# Editing a minibinder against a Clan AA aspartic protease

The target is a Clan AA aspartic protease from unclassified Ignavibacteriota, possibly just one domain of it.

Target sequence: MQTIGRIEKVNLVDLGFLDLDSKIDSGASTSALHAQNIKKVKIDDKYYVIFRMLDKSHPSYEDNDIKLPLYKIKRVKSSNGFTQKRYSIQTRMKLGKKIYRIEFTLTDRKDMKYPILLGTKFLKKKFLIDVSNKFIISSQ

Starting minibinder: MKKIEIDGEEFTKEELKEEIEIYREKVFELGEENEKNGEDASPEFYAYLDRYEELLRALKKLNQ

Structure prediction before any mutation:
Amino acid sequence: MQTIGRIEKVNLVDLGFLDLDSKIDSGASTSALHAQNIKKVKIDDKYYVIFRMLDKSHPSYEDNDIKLPLYKIKRVKSSNGFTQKRYSIQTRMKLGKKIYRIEFTLTDRKDMKYPILLGTKFLKKKFLIDVSNKFIISSQ
Amino acid sequence: MKKIEIDGEEFTKEELKEEIEIYREKVFELGEENEKNGEDASPEFYAYLDRYEELLRALKKLNQ
Repeated sequence: MQTIGRIEKVNLVDLGFLDLDSKIDSGASTSALHAQNIKKVKIDDKYYVIFRMLDKSHPSYEDNDIKLPLYKIKRVKSSNGFTQKRYSIQTRMKLGKKIYRIEFTLTDRKDMKYPILLGTKFLKKKFLIDVSNKFIISSQ
Repeated sequence: MKKIEIDGEEFTKEELKEEIEIYREKVFELGEENEKNGEDASPEFYAYLDRYEELLRALKKLNQ
């Protein structure tokens, strides 16, 4: 098993975003991606999610909407105990030298300090977490 | 008009965006093909990916 730092830089290669900070969130099952203007649309009997990556305060923000196939609708408990409905997408993420297909729930929480939170579904059976160090894989 | 040079070739912002889209499509196609065949990413995929990422970094510099 490879050691992953508490924070790693990742690229969302299909979406064209480089060097995004991703934080380990061992308290969450499904990974999360910071996005805005998240909506579900139906085109030719298929469902898609339209969203904008990040927000204007982020240096990697682009004023362009992204459209991806809807993967799942997830029920996610917030830190205040209420259940929220969130849409998920799948995309390819480069971490170090490897590319992973990963599911992200999309969230527009203003208090989300990292573009990406990596949950246990992605982490388990692949990584050991070193909570004392950052950028172990992505510094290579 | 502002330009950025990559490997001896100059690009305006709009030319760079066009080039980025060409490489994005190729990277996407090759990545999907490798996954469909159950294969590791090919040297061809990484060559296109490296150039694609170089173009993206150049666009970020032009936007600063």

All structures and effects on binding described here come from computation, not from experiments.

1. The first mutant was Gly31Gln/Arg57Trp. Gly31, in the binder's first helix, made a backbone hydrogen bond to the target's Arg92, while Arg57, in the second, lay against the target's Leu18 and formed a salt bridge with Asp19. Computed binding went down, so the starting design remained the reference, the best so far. The mutant could not be placed reliably on the target. Crowding at position 31 or the loss of Arg57's charge could have been responsible.

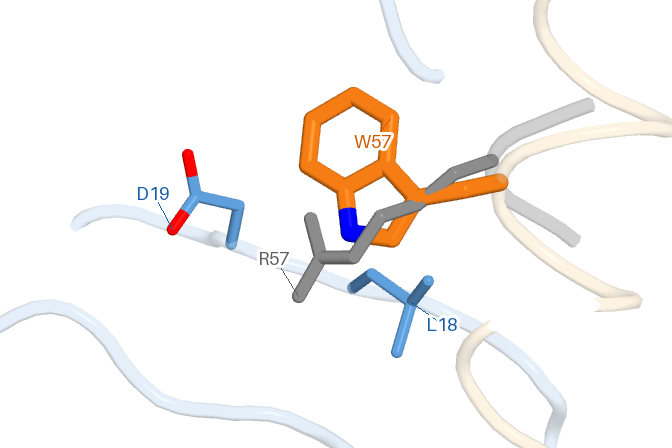
Arg57Trp beside the target's Leu18 and Asp19, with the old side chain in gray, the new one in orange and target residues in blue. Each close-up shows one of several predicted models, with close polar atoms joined by dashes; a bond that most other predictions lack is treated as absent in the text.

2. Phe45Tyr added a hydroxyl to a second-helix ring that rested on the target's Ile99. Computed binding went up, and this mutant became the reference. Tyrosine kept the Ile99 contact. Elsewhere, the binder's Glu35 settled against the target's Arg92, and its Tyr52 lost a hydrogen bond to the backbone of the target's Gly16. The hydroxyl had no evident partner, so the contacts did not clearly explain the gain.

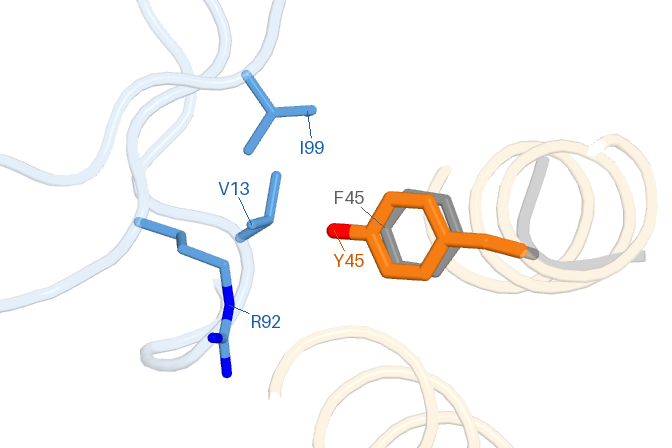
Phe45Tyr with the target's Val13, Arg92 and Ile99.

3. Lys60Leu replaced a lysine near the binder's C-terminus that only grazed the target's Leu18 and Ser60. Computed binding held about level, and the edit was not kept. Leucine brushed the target's Pro59 and Ser60 just as lightly, probably lying too far out to bury much surface.

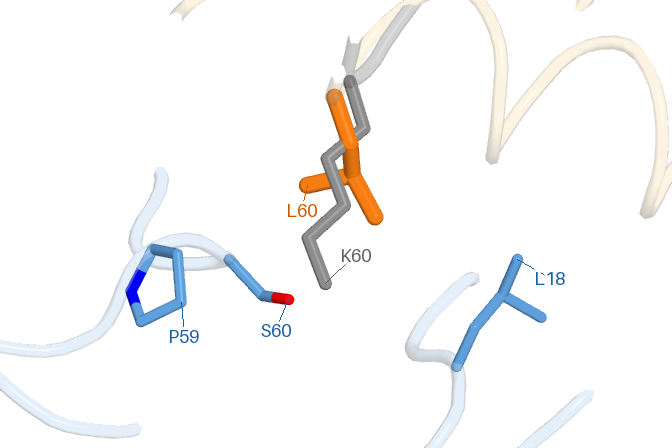
Lys60Leu near the target's Leu18, Pro59 and Ser60.

4. Glu35Gln changed a first-helix glutamate that both lay against and formed salt bridges with the target's Arg92 and Arg101. Computed binding fell, and the reference stood. Glutamine hydrogen-bonded to both arginines but stayed packed only against Arg101, and the binder's Tyr52 lost its packing on the target's Gly16. A neutral amide was probably a poor substitute for a negative charge beside these positive side chains.

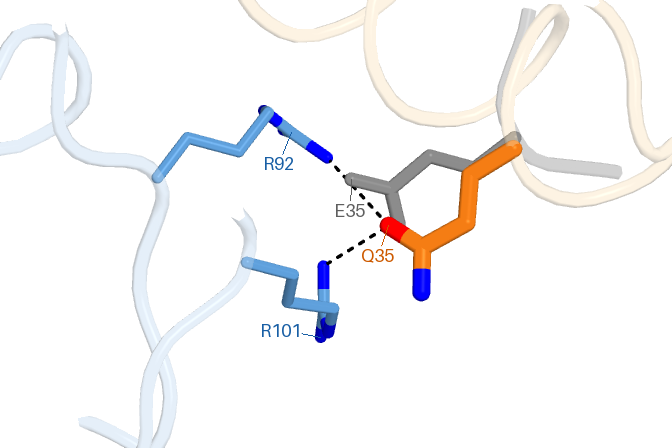
Glu35Gln with the target's Arg92 and Arg101.

5. Glu32Trp/Leu56Thr altered both helices. Glu32 leaned on the target's Arg92 and paired its charge with Arg92 and Arg101, while Leu56 covered the target's Gly16 and Leu18. Computed binding went down sharply, and both edits were discarded. No trustworthy complex emerged. Tryptophan removed an acid, and threonine was smaller, more polar and less suited to a helix than leucine, so either could have done the damage.

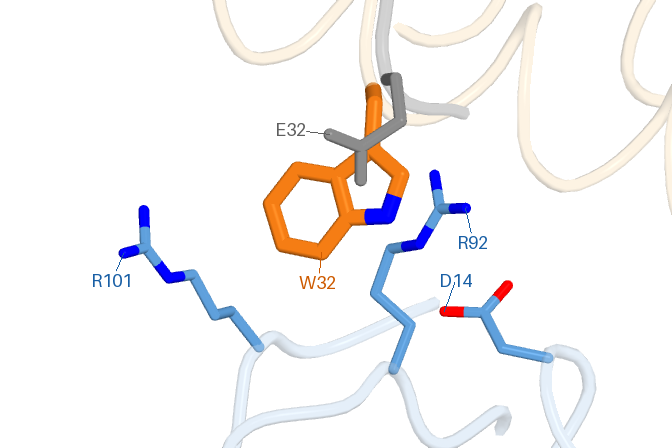
Glu32Trp with the target's Asp14, Arg92 and Arg101.

6. Tyr46Met replaced a second-helix tyrosine that hydrogen-bonded to the backbone of Lys97, in a target loop. Computed binding rose, giving a new reference that carried Phe45Tyr/Tyr46Met. Methionine made only glancing contact with the target's Lys94, Lys97 and Ile99, but the binder's Leu49 now reached Ile99. A slimmer, flexible side chain may have let the helix settle closer, outweighing the lost hydrogen bond.

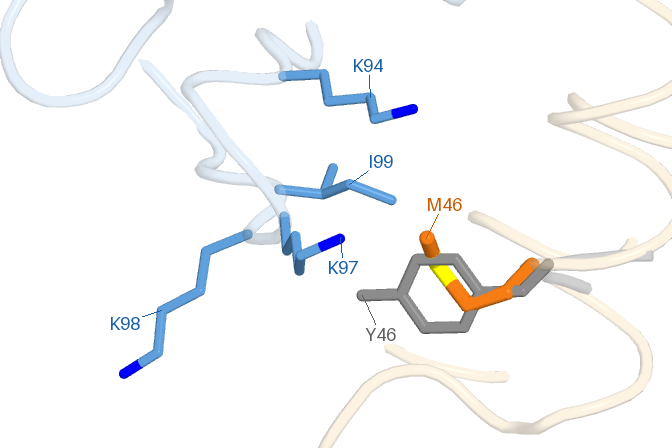
Tyr46Met with the target's Lys94, Lys97, Lys98 and Ile99.

7. Lys17His/Glu35Asp combined two first-helix edits. Lys17 had no lasting contact with the target, whereas Glu35 was packed against and salt-bridged to the target's Arg92 and Arg101. Computed binding went down, and neither edit was retained. His17 stayed out of the interface, and Asp35 preserved the salt bridges but lost the packing. Glutamate's extra length may therefore have mattered, although an effect of His17 could not be excluded.

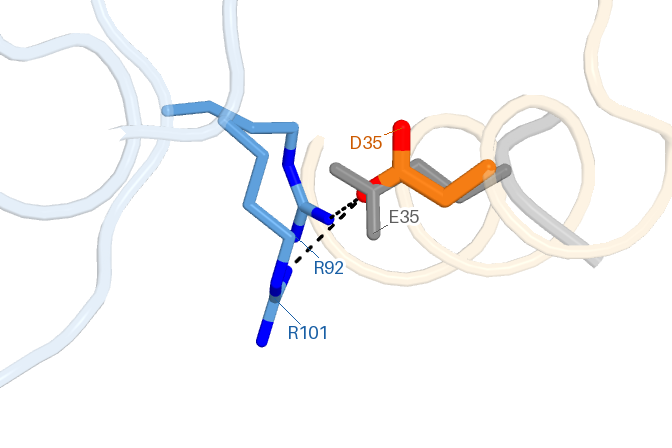
Glu35Asp with the target's Arg92 and Arg101.

8. Leu49Arg/Leu59Glu put charges in place of two second-helix leucines. Leu49 sat against the target's Val13 and Ile99, and Leu59 had no regular target partner. Computed binding dropped steeply, leaving the reference unchanged. The mutant had no dependable bound arrangement. Arginine was probably unwelcome on a hydrophobic patch near the target's Lys94, but Glu59 might also have disturbed the binder's own fold.

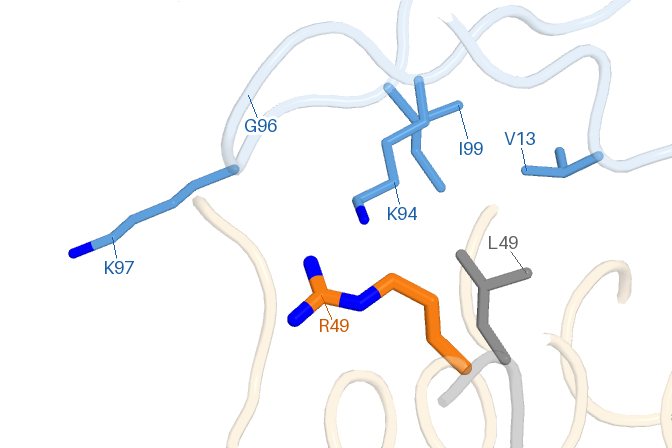
Leu49Arg with the target's Val13, Lys94, Gly96, Lys97 and Ile99.

9. Next came Arg24Lys/Glu53Met. Arg24, in the first helix, just reached the target's Asp14. Glu53, in the second, hydrogen-bonded to the target's Asn11, lay on Leu18 and formed a salt bridge with Lys94. Computed binding declined, and the pair was set aside. The binder shifted, with Met53 against the target's Asn11, Val13 and Lys94, and Lys24 near the similarly charged Arg92. Binder residues 28, 45 and 46 found new contacts, but Glu32 lost its salt bridge to the target's Arg92. Losing Glu53's polar bonds may have loosened the original placement.

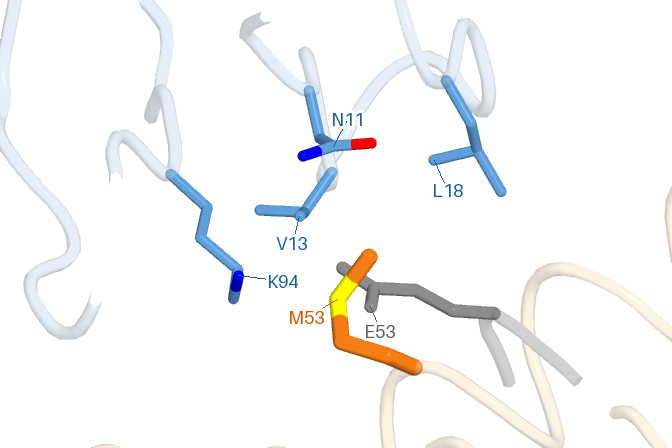
Glu53Met with the target's Asn11, Val13, Leu18 and Lys94.

10. Glu29Leu/Leu49Val changed a first-helix glutamate with no stable target contact and the leucine spanning the target's Val13 and Ile99. Computed binding went up, and both edits joined the reference. Leu29 remained outside the interface. Val49 kept Ile99 but let go of Val13, while the binder's Met46 now packed against Ile99. The smaller hydrophobic residue may have allowed a snugger fit, though Leu29 could have helped indirectly.

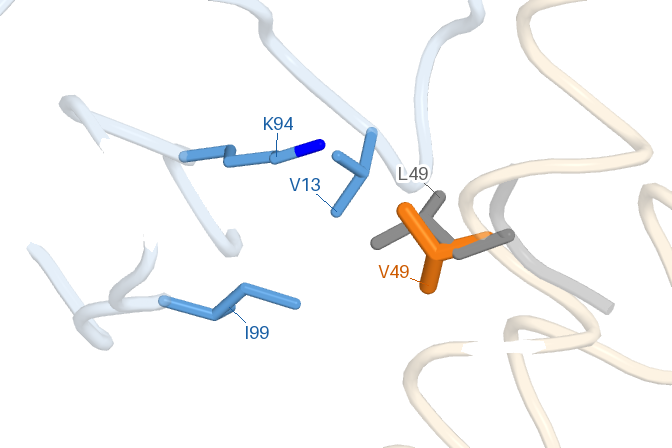
Leu49Val with the target's Val13, Lys94 and Ile99.

11. Glu35Leu put a hydrophobic residue where glutamate paired with the target's Arg92 and Arg101 and rested on the latter. Computed binding went down, so glutamate stayed. Leucine lay against the target's Arg92 and Ile99 but could form no salt bridges. Together with the glutamine and aspartate mutants, this suggested that the position needed charge and perhaps reach as well.

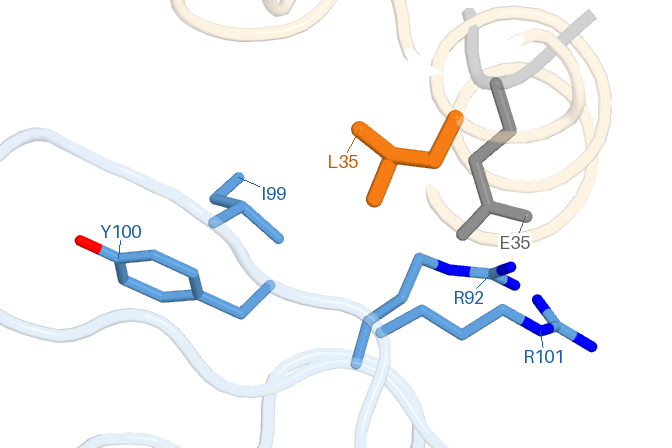
Glu35Leu with the target's Arg92, Ile99, Tyr100 and Arg101.

12. Ala41Asn lay in the loop between the binder's helices, where alanine made no consistent target contact. Computed binding barely moved, and the reference kept alanine. Asparagine reached the target's Lys98, but this peripheral contact apparently added little.

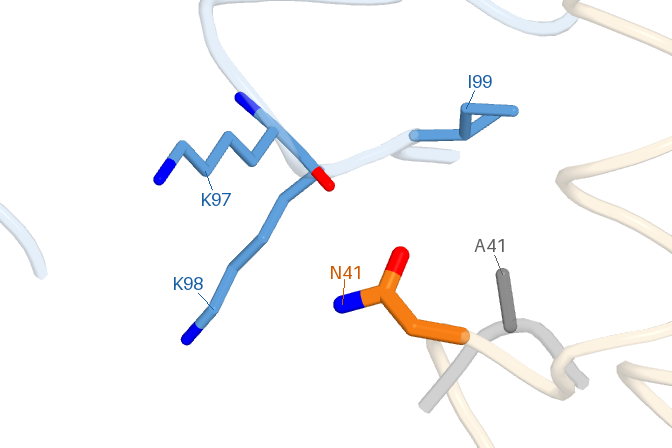
Ala41Asn near the target's Lys97, Lys98 and Ile99.

13. Gly31Tyr/Glu32Tyr placed neighboring aromatic rings on the first helix. In the reference, Gly31 skimmed the target's Arg92, and Glu32 formed salt bridges with Arg92 and Arg101. Computed binding went far down, and the mutant was dropped. No reliable binding position was found. Added bulk and lost charge were both plausible causes, and this mutant could not separate them.

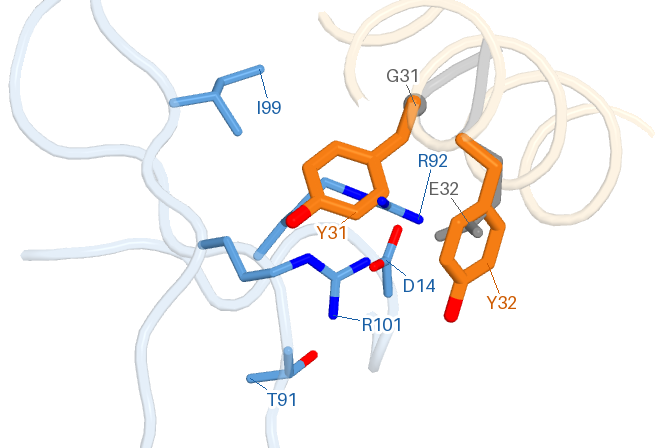
Gly31Tyr/Glu32Tyr laid onto the earlier design's pose, with the target's Asp14, Arg92, Ile99 and Arg101.

14. Gly31Trp changed only the glycine that lightly touched the target's Arg92. Computed binding fell heavily, and glycine was retained. As with the glutamine and tyrosine mutants, the complex could not be modelled with confidence. This time a single edit was enough, suggesting that the helix passed too close to the target here to accommodate a large side chain.

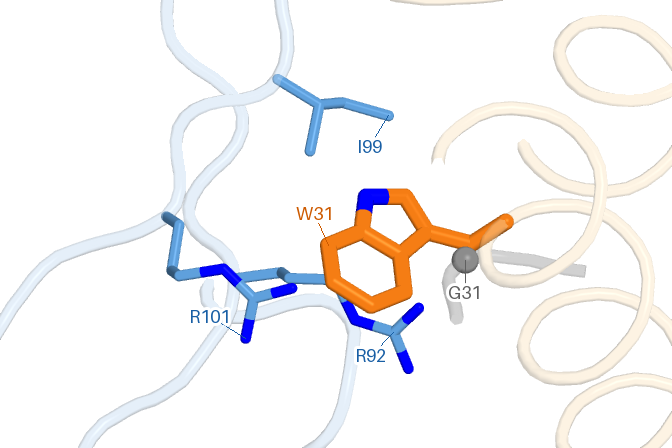
Gly31Trp with the target's Arg92, Ile99 and Arg101.

15. Glu9Lys/Tyr52Phe reversed a charge in the binder's second strand, which had no persistent target contact, and removed the hydroxyl from a second-helix ring lying on the target's Gly16. Computed binding increased, and the reference took both edits. Lys9 found no partner, and Phe52 kept the Gly16 contact. The hydroxyl may have been dispensable, since Tyr52 no longer hydrogen-bonded to the target, but the contacts did not reveal which edit helped.

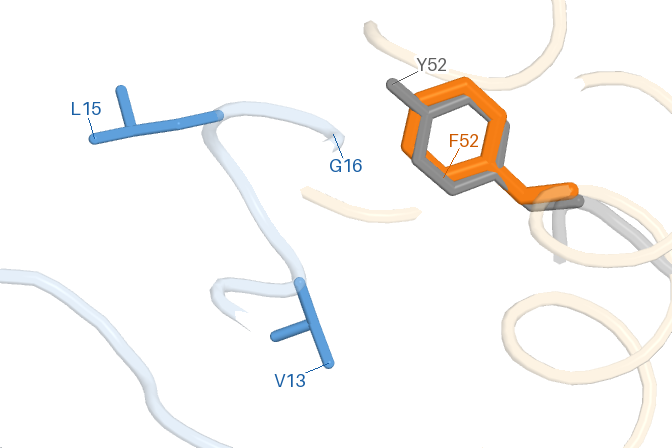
Tyr52Phe with the target's Val13, Leu15 and Gly16.

16. Tyr45Ile exchanged the ring resting on the target's Ile99 for a branched aliphatic side chain. Computed binding went down by a wide margin, and tyrosine stayed. Isoleucine held no steady contact with the target. Since phenylalanine and tyrosine had both reached Ile99, the position seemed to need a ring's length and breadth, beyond simple hydrophobicity.

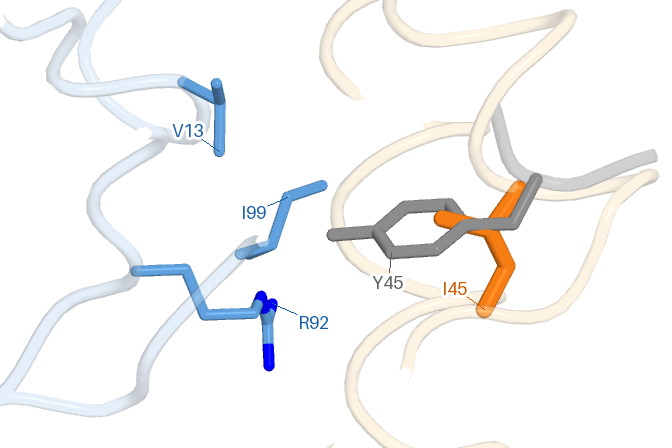
Tyr45Ile with the target's Val13, Arg92 and Ile99.

17. Tyr45Pro replaced the same Ile99-facing tyrosine, near the start of the second helix. A large fall in computed binding followed, and the reference stood. No credible placement on the target was obtained. Proline, like isoleucine, lacked the aromatic ring's reach, and its rigid backbone may also have distorted the helix.

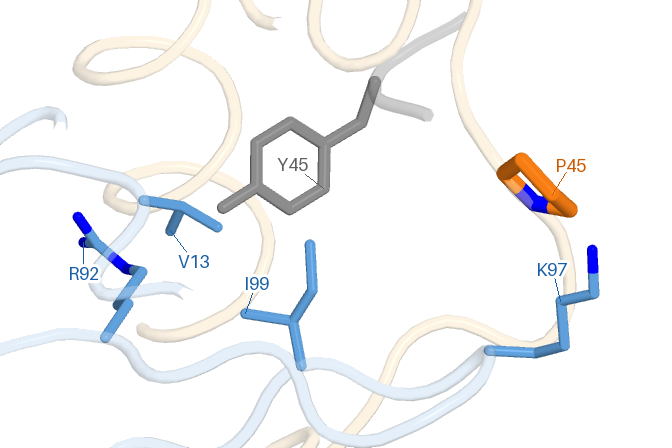
Tyr45Pro laid onto the earlier design's pose, with the target's Val13, Arg92, Lys97 and Ile99.

18. Arg24Lys/Ala41Asn brought together two edits seen earlier. Arg24 by now hydrogen-bonded to the backbone of the target's Leu15, while Ala41 still had no regular partner. Computed binding stayed about the same, and neither edit was adopted. Lys24 rested on Leu15, Asn41 brushed the target's Lys97, Lys98 and Ile99, and the binder's Val49 picked up the target's Val13. These small rearrangements apparently brought no net benefit.

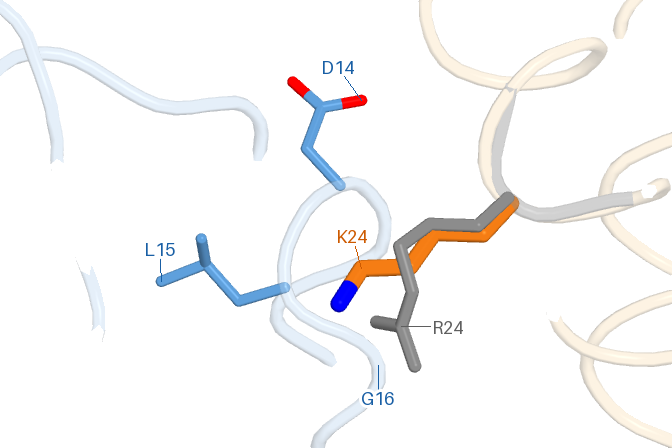
Arg24Lys with the target's Asp14, Leu15 and Gly16.

19. Arg24Lys was then made alone, at the arginine bonded to the target's Leu15 backbone. Computed binding was essentially unchanged, and arginine remained. Lysine only grazed the target's Asp14 and Leu15, so the hydrogen bond seemed to matter little. This also pointed to Glu53Met as the likelier cause of the decline in mutant 9, although the reference had changed since then.

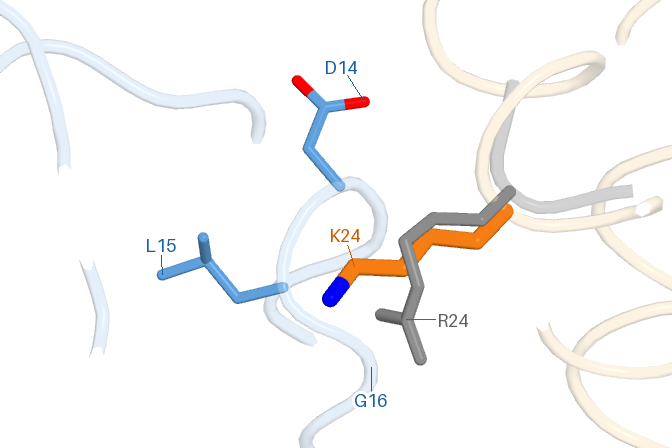
Arg24Lys with the target's Asp14, Leu15 and Gly16.

The best design was mutant 15, carrying Glu9Lys/Glu29Leu/Phe45Tyr/Tyr46Met/Leu49Val/Tyr52Phe. Its computed binding was far above that of the starting design, and its interface was predicted with confidence.

Final minibinder: MKKIEIDGKEFTKEELKEEIEIYREKVFLLGEENEKNGEDASPEYMAYVDRFEELLRALKKLNQ

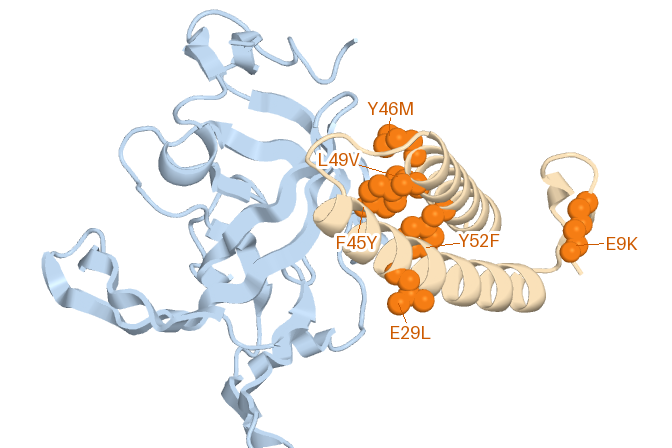
The whole final complex, with the target in pale blue, the binder in pale orange and side chains that differ from the start as orange spheres.

On the first helix, the predictions favor acids facing the target's Arg92 and Arg101. Glutamate at binder position 35 had the clearest support, while Glu32 made similar salt bridges but was only changed alongside other residues. Beside them, Gly31 appeared to leave room for a close approach to Arg92.

On the second helix, they favor a hydrophobic cluster around the target's Ile99: an aromatic ring at binder position 45, preferably tyrosine, a flexible methionine at 46 and a modest nonpolar residue such as valine at 49. Further along, the binder's Phe52 and Leu56 covered the target's Gly16, with Leu56 also reaching Leu18. Polar contacts bordered this surface, with the binder's Glu53 meeting the target's Asn11 and Lys94, Asp50 meeting Lys94, and Arg57 meeting Asp19. None of these last five binder positions was tested alone, so their individual importance is less certain.

The predictions argue against bulk at binder position 31, a neutral residue at 35, and isoleucine or proline at 45. Paired edits also suggest avoiding a positive charge at 49 and keeping the acids at 32 and 53. The substitutions tried alone at 24, 41 and 60 made little difference to computed binding.